# Editing a nanobody against an AbiEi family antitoxin domain

The surface covered by the nanobody was a patchwork of loops and helices, with charged side chains beside hydrophobic ones. It belonged to a Eubacteriales protein containing a type IV toxin-antitoxin AbiEi family antitoxin domain. All structures and binding effects described here were computed, and none was measured.

Target sequence: MKRPNYLEQIKKRIDTTEPGTVFIPSDFFDIAEAVKVNIYLNRLTENGELNRIKRGVFAKPRYSNLLNTNVPPRSDDMAKAIARNYGWTVVPCGDTALNMLGLSTQVPTVWLYVSDGPYKTYEADGITLKFKHTDNKNEITAVSYQTALVIQALKALGKENITDKEIRKLSKILSQSEKQKMLAESQRITEWVYGYIKKICVEG

Starting nanobody: QVQLQESGGGLVQPGGSLRLSCAASGSASFAPRQGWYRQPPGKQREWVATIYEDVKINYADSVKGRFAISRDNAKNTVYLQMNDLKPEDTAVYYCNARMQLGKSWGQGTQVTVSS

The predicted pose of the binder on its target:
Amino acid sequence: MKRPNYLEQIKKRIDTTEPGTVFIPSDFFDIAEAVKVNIYLNRLTENGELNRIKRGVFAKPRYSNLLNTNVPPRSDDMAKAIARNYGWTVVPCGDTALNMLGLSTQVPTVWLYVSDGPYKTYEADGITLKFKHTDNKNEITAVSYQTALVIQALKALGKENITDKEIRKLSKILSQSEKQKMLAESQRITEWVYGYIKKICVEG
Amino acid sequence: QVQLQESGGGLVQPGGSLRLSCAASGSASFAPRQGWYRQPPGKQREWVATIYEDVKINYADSVKGRFAISRDNAKNTVYLQMNDLKPEDTAVYYCNARMQLGKSWGQGTQVTVSS
């Protein structure tokens, strides 16, 4: 019987994804051993089929017709791939959370995340990602990503600065089932944040 | 609750056309990235086309020039116009939304190109 062609299997998996998809070697450990996966990803990079963003982080090229050039992956896609590589739970925070939920039009210069991993900063392809450690499991690992993101946005706005405008905007982007899930998951979080979550879930 | 609802699949002859629709609700209505994937019989799901919030569009090489993705923001609906269909386009077609709060998939619509 023929041996499996691991390079073809890795390439096929990459080929079925959208441009800009971010990969790490462990995304292919079900196909081949780590040493072989690294060799094959490097070979695909040399052939132009992947872009190396940084050591151990690869992206399927994404072409912009507007700019007539390849563009980097989205910051959030890069952050999630890095988190996946180390087994971290990560959630946007600060101005990043506000930007991602459409509560601010200001584009962050540094993409900021809270994480159950260590404090880390990554610079790649003109993008700066900063991961801040938190011990608060009730607000990051004990809740869904959606709930954690809303929690961080409310914290970024500040207890005294949240208006009906922000409440209505957050309520509009969540379905009833998403609201029910968020309300059920959030009972052990910071009390004033939970108070606003209740308002979001009631506001039509 | 279903946030994405596909429609427009069916049986078509080679060379024919179909237009798929994907109606979005809830957080999927505000997704900055929406697209189409397909799963051919006995194969894994594969990417077909993506439309971004800023109206940038990307297609898989296998469908470029034959398929066109578009979005009607007033209806919260993404379309996939499929022309010059071939038997290898036979698959269940899924719409997908990459939302601010995660991602969502529809239930799929069957497209069969019978020779």

Numbering runs sequentially along each chain, without an antibody scheme, and residues belong to the nanobody unless assigned to the target. Initially, framework Trp47 lay along target Thr16 to Pro19, while Arg33, Tyr37 and Thr50 converged on target Glu18. The binding loops CDR1 and CDR3 reached the helix bearing target Ile173, and CDR2 met the loop around target Tyr63. Each mutant was built from the best design so far, called the parent.

## F30W/R33K/N58Q

Benchmarked against the parent, F30W/R33K/N58Q ranked lower for predicted binding. In CDR1, Phe30 had rested on target Lys172 and Ile173, and Arg33 had formed salt bridges with target Glu18 and Asp77. Asn58 in CDR2 had hydrogen-bonded to the target Tyr63 backbone. Even these conservative edits altered size and reach, but the mutant could not be placed reliably enough to identify a cause.

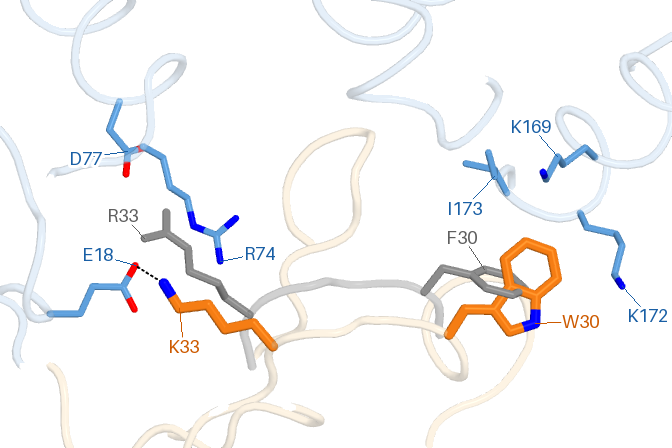
R33K and F30W near target Glu18, Asp77 and Ile173, with old side chains gray, new ones orange and target residues blue. Dashes in these pictures mark polar contacts in a single prediction; the description keeps to bonds found in a majority of the models.

## F30G/T50L/Y52N

For F30G/T50L/Y52N, the predicted outcome was a loss of affinity. Glycine removed the Phe30 ring, and leucine lacked the hydroxyl that Thr50 in CDR2 had offered target Glu18. Tyr52 had only grazed the target. The new pose was uncertain, so those deletions were only possible explanations.

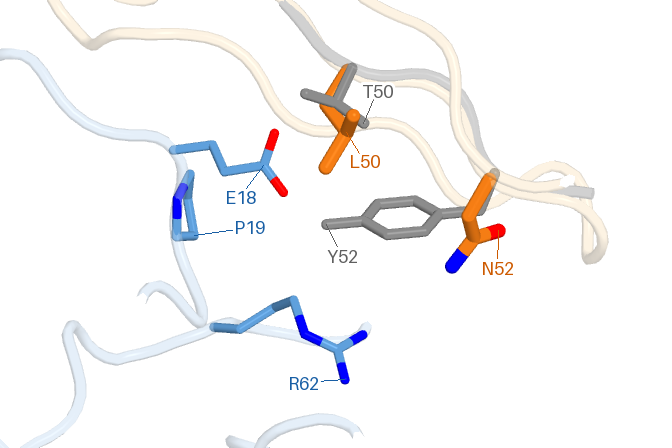
Y52N and T50L, overlaid on the parent's pose, near target Glu18, Pro19 and Arg62.

## P32L/R98G/L101M

The modelled interaction of P32L/R98G/L101M lost strength against the parent. In CDR3, Arg98 had paired with target Asp77, and Leu101 had nestled among target Leu101, Leu149, Ile173 and Leu174. Pro32 had been peripheral. No dependable pose emerged, though the missing charge or a loosened backbone may have contributed.

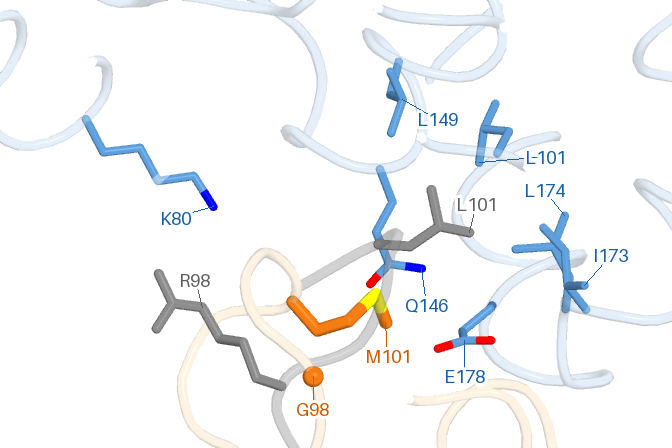
L101M and R98G, overlaid on the parent's pose, near target Lys80, Leu101, Leu149 and Ile173.

## F30S/Q100R

With the parent as the baseline, F30S/Q100R lowered predicted affinity. Serine stripped away the aromatic surface at position 30. Arginine put a charge where Gln100 had lain against target Met100 and Leu101 and hydrogen-bonded to the former's backbone. Neither new side chain could be located with confidence.

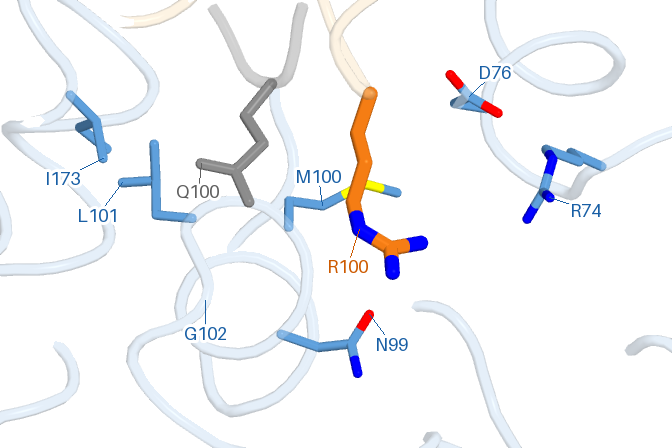
Q100R near target Arg74, Met100 and Leu101.

## G26S/K56R

With G26S/K56R, computed binding came out weaker than for the parent. Gly26 in CDR1 had merely brushed target Ile173 and Ser175, as Lys56 in CDR2 had target Leu66. The mutant's placement was unresolved, and these faint contacts did not explain the loss.

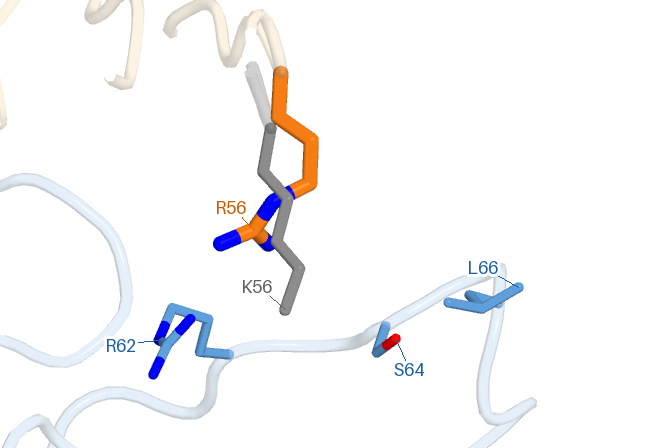
K56R near target Arg62, Ser64 and Leu66.

## Q34V/Q100G/L101Y

Q34V/Q100G/L101Y ranked below the parent for predicted binding. Gln34 had made no lasting contact, but the CDR3 edits deleted the Gln100 side chain and brought a bulky ring to Leu101's hydrophobic site. Either might have disturbed packing, although no trustworthy pose was available to show it.

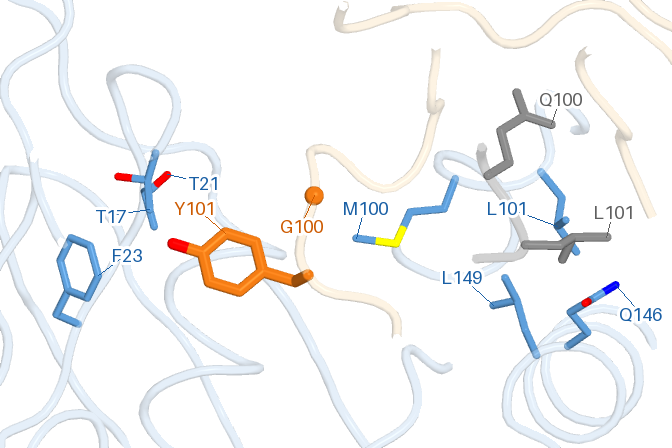
L101Y and Q100G, overlaid on the parent's pose, near target Met100, Leu101 and Leu149.

## T50Y/R98W/Q100I

The prediction for T50Y/R98W/Q100I was a loss of affinity. Larger or greasier residues replaced polar ones that had bonded to target Glu18, Asp77 and the Met100 backbone. Covering carboxylates without a partner is generally costly, but the uncertain pose left that explanation untested.

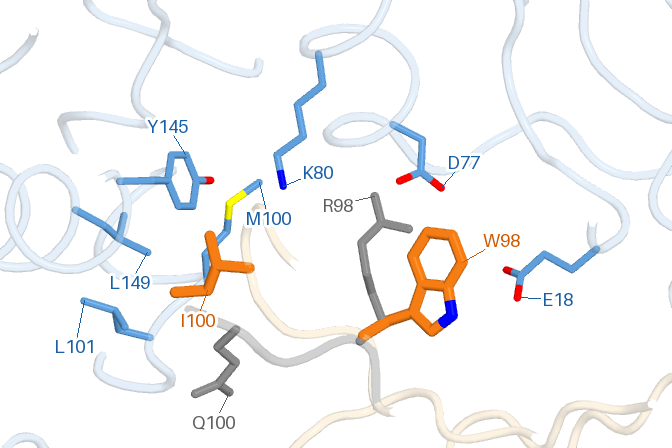
Q100I and R98W, overlaid on the parent's pose, near target Asp77, Met100 and Leu101.

## T50N/Y52R/R98I

The interaction made by T50N/Y52R/R98I was predicted to lose strength. Asparagine changed the group facing target Glu18, arginine added positive charge near target Arg62, and isoleucine could not pair with target Asp77. The mutant had no well-defined placement, and the starting design remained the parent.

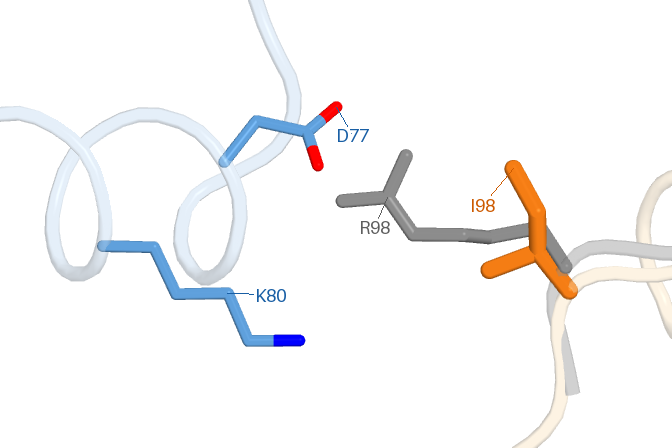
R98I, overlaid on the parent's pose, near target Asp77 and Lys80.

## Y52F/K56E/N58Y

Relative to the parent, Y52F/K56E/N58Y greatly raised predicted affinity. Where Tyr52 had made glancing contact, Phe52 packed against target Glu18 and Arg62. Glu56 engaged the loop that lysine had only skimmed, hydrogen-bonding to target Ser64 and the backbone of target Asn65 and Leu66. Carboxylates suit such loops because they accept bonds from hydroxyls and backbone amides.

Tyr58 kept asparagine's bond to the target Tyr63 backbone, added one to target Arg62, and packed against both residues and target Pro19. Elsewhere, Glu53 paired with target Arg74 and Arg98 with target Glu18, while Tyr37 lost its hydrogen bond. A closer CDR2 fit probably explained the gain, though no single edit could be credited. This mutant became the parent.

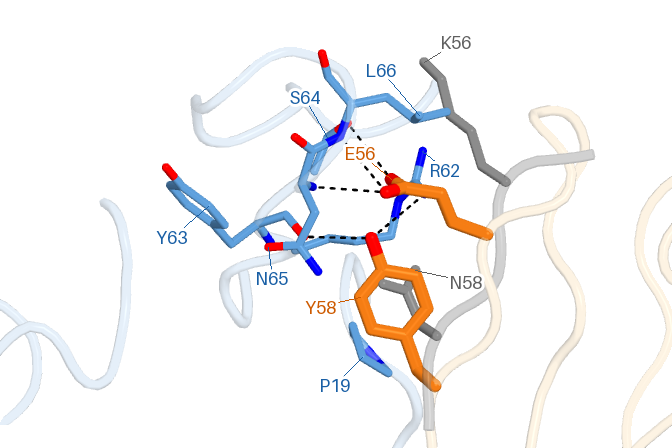
N58Y and K56E near target Pro19 and the loop from Arg62 to Leu66.

## R33K/Y58G

With R33K/Y58G, predicted binding came out far weaker than for the parent. Lys33 still paired with target Glu18 but no longer with target Asp77, and Gly58 kept none of tyrosine's contacts. Glu56 gained a salt bridge to target Arg62, but Phe52 and Asp54 lost hold of that residue, and Glu53 let go of target Arg74. The ring may have been supporting its neighbours.

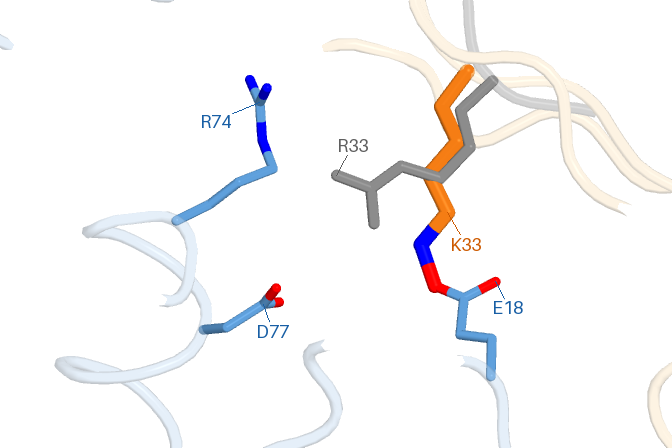
R33K near target Glu18, Arg74 and Asp77.

## S27P/G102R

Benchmarked against the parent, S27P/G102R ranked higher for predicted binding. Proline in CDR1 gave up Ser27's hydrogen bond to target Glu178, while Arg102 in CDR3 formed a salt bridge to that glutamate from a previously idle position. Tyr37 regained target Glu18, although the bridges from Arg33 to target Asp77 and from Arg98 to target Glu18 lapsed. The new charge pair or a stiffer CDR1 could have outweighed these losses. Both edits were carried into the new parent.

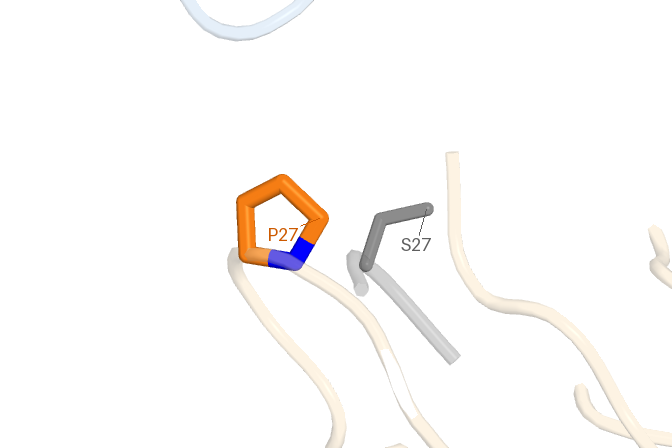
S27P, with the previous nanobody overlaid on the new pose and no target residue near enough to draw.

## I57L/Q100L/L101Y

For I57L/Q100L/L101Y, the computed outcome was a loss of affinity. Position 57 stayed out of steady contact. Leu100 packed against target Met100, which glutamine by now only brushed. Tyr101 retained target Leu101 and added packing and a backbone hydrogen bond at target Ile173. However, Tyr37 lost target Glu18, and Phe52 left target Glu18 and Pro19. Extra CDR3 contacts apparently came at the expense of the fit elsewhere.

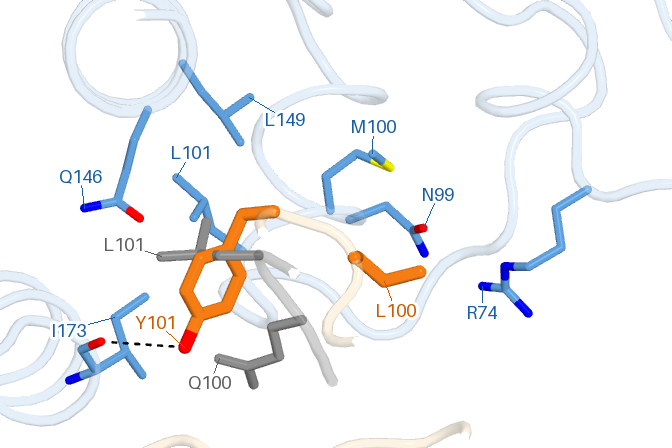
L101Y and Q100L near target Met100, Leu101 and Ile173.

## E56P/Y58E/L101A

The modelled interaction of E56P/Y58E/L101A lost much of the parent's strength. Proline lacked Glu56's hydrogen-bonding carboxylate, glutamate lacked Tyr58's ring, and alanine shortened the side chain touching target Leu101. No credible pose was found, plausibly because several anchors vanished together.

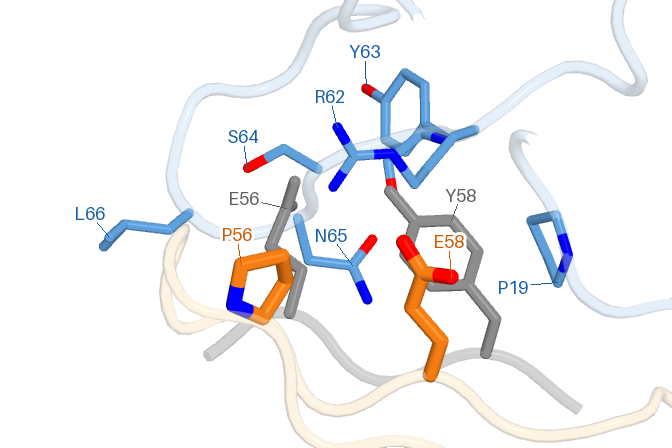
Y58E and E56P near target Pro19 and the loop from Arg62 to Leu66.

## E53Q/D54G/Y58G

With the parent as the baseline, E53Q/D54G/Y58G sharply lowered predicted affinity. Glu53 and Asp54 had paired with target Arg74 and Arg62, and Tyr58 had covered target Pro19, Arg62 and Tyr63. None of the replacements held a contact. The nanobody shifted, and Phe52 moved from target Glu18 and Pro19 to target Arg74, suggesting that these CDR2 residues had together fixed its position.

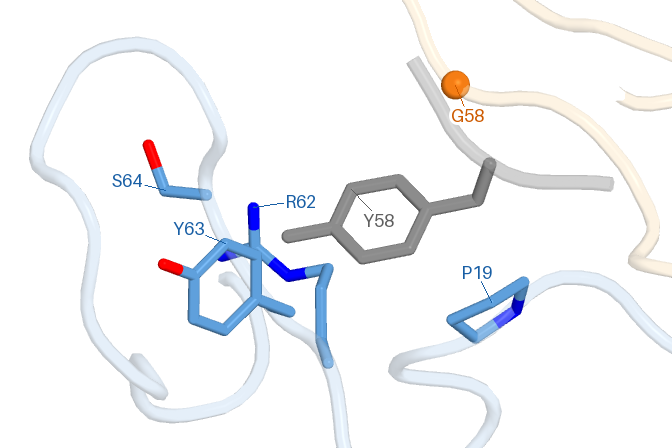
Y58G near target Pro19, Arg62 and Tyr63.

## F52Y/D54N

With F52Y/D54N, computed binding came out weaker than for the parent. Tyr52 stayed against target Arg62 and hydrogen-bonded to the target Pro19 backbone, but no longer packed on target Glu18 or Pro19. Neutral Asn54 lost aspartate's salt bridge to target Arg62. The new hydrogen bond seemingly did not repay these losses.

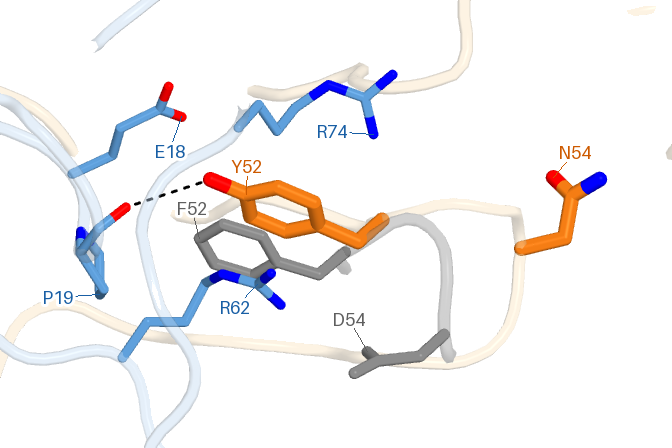
F52Y and D54N near target Glu18, Pro19 and Arg62.

## F52Y/E56D

Compared with the parent, F52Y/E56D ranked lower for predicted binding. Tyr52 kept only target Arg62. Asp56 preserved glutamate's hydrogen bonds but packed against target Asn65 instead of Leu66, and Glu53 and Asp54 both lost their salt bridges. The added hydroxyl or the shorter acid may have displaced CDR2.

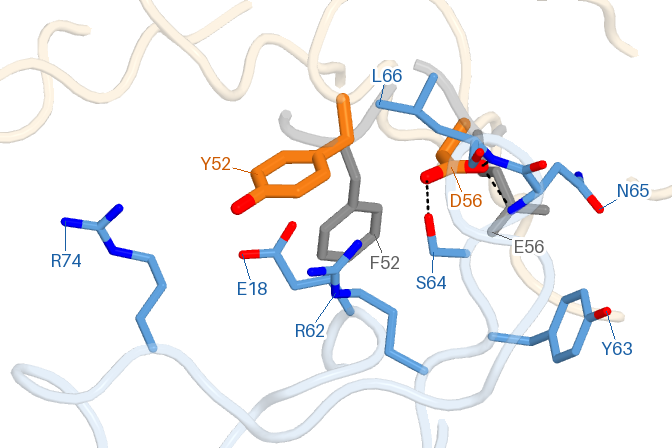
E56D and F52Y near target Glu18, Arg62, Ser64 and Leu66.

## R33Y/T50D/Y58F

For R33Y/T50D/Y58F, the predicted outcome was a large loss of affinity. Target Glu18 lost its positive partner Arg33, and its hydrogen-bond donor Thr50 became a potentially repulsive acid. Phe58 kept the ring without its hydrogen-bonding hydroxyl. The pose was too uncertain to separate these effects.

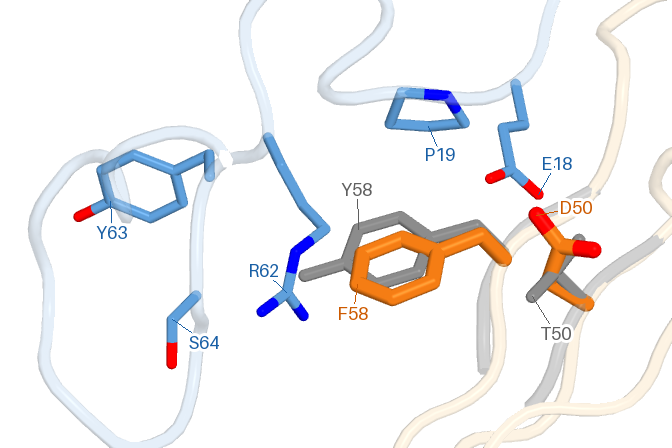
Y58F and T50D, overlaid on the parent's pose, near target Glu18, Arg62 and Tyr63.

## D54K/Y58E

The interaction made by D54K/Y58E was predicted to lose strength against the parent. Reversing the charge at position 54 broke the salt bridge to target Arg62. Glu58 touched only target Pro19 and did not pair with that arginine, suggesting that a nearby negative charge could not replace a well-placed acid and ring.

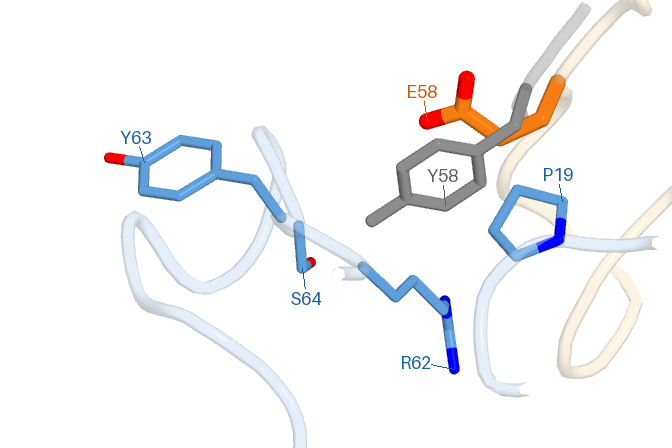
Y58E near target Pro19, Arg62 and Tyr63.

## The final design

The best design carried S27P/Y52F/K56E/N58Y/G102R. Its predicted binding was far stronger than the starting nanobody's, and its interface was modelled with confidence.

Final nanobody: QVQLQESGGGLVQPGGSLRLSCAASGPASFAPRQGWYRQPPGKQREWVATIFEDVEIYYADSVKGRFAISRDNAKNTVYLQMNDLKPEDTAVYYCNARMQLRKSWGQGTQVTVSS

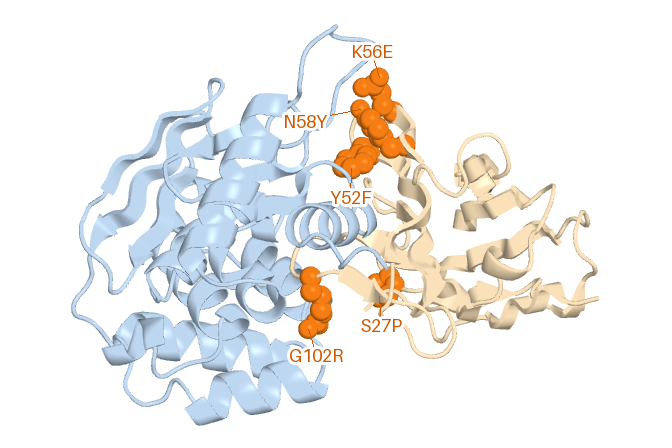
The whole final complex, with the target pale blue, the nanobody pale orange and side chains that differ from the start as orange spheres.

## What the target wants from a binder

The predictions favored a close CDR2 fit against target Pro19 and the loop from Arg62 to Leu66. That meant phenylalanine at position 52 for packing, glutamate at 56 for hydrogen bonds to the loop, and tyrosine at 58 for both. Acids at 53 and 54 matched target Arg74 and Arg62.

The target's acids called for positive charges and donors: Arg33, Tyr37 and Thr50 at target Glu18, Arg98 at target Asp77, and Arg102, introduced with Pro27, at target Glu178. Trp47 and Leu101 supplied hydrophobic packing.

Because edits always came in groups, these preferences were inferences. The predictions argued against removing the ring at 58, neutralizing or reversing the charge at 54, restoring the hydroxyl at 52, and adding CDR3 contacts at the cost of the fit around target Glu18 and Pro19.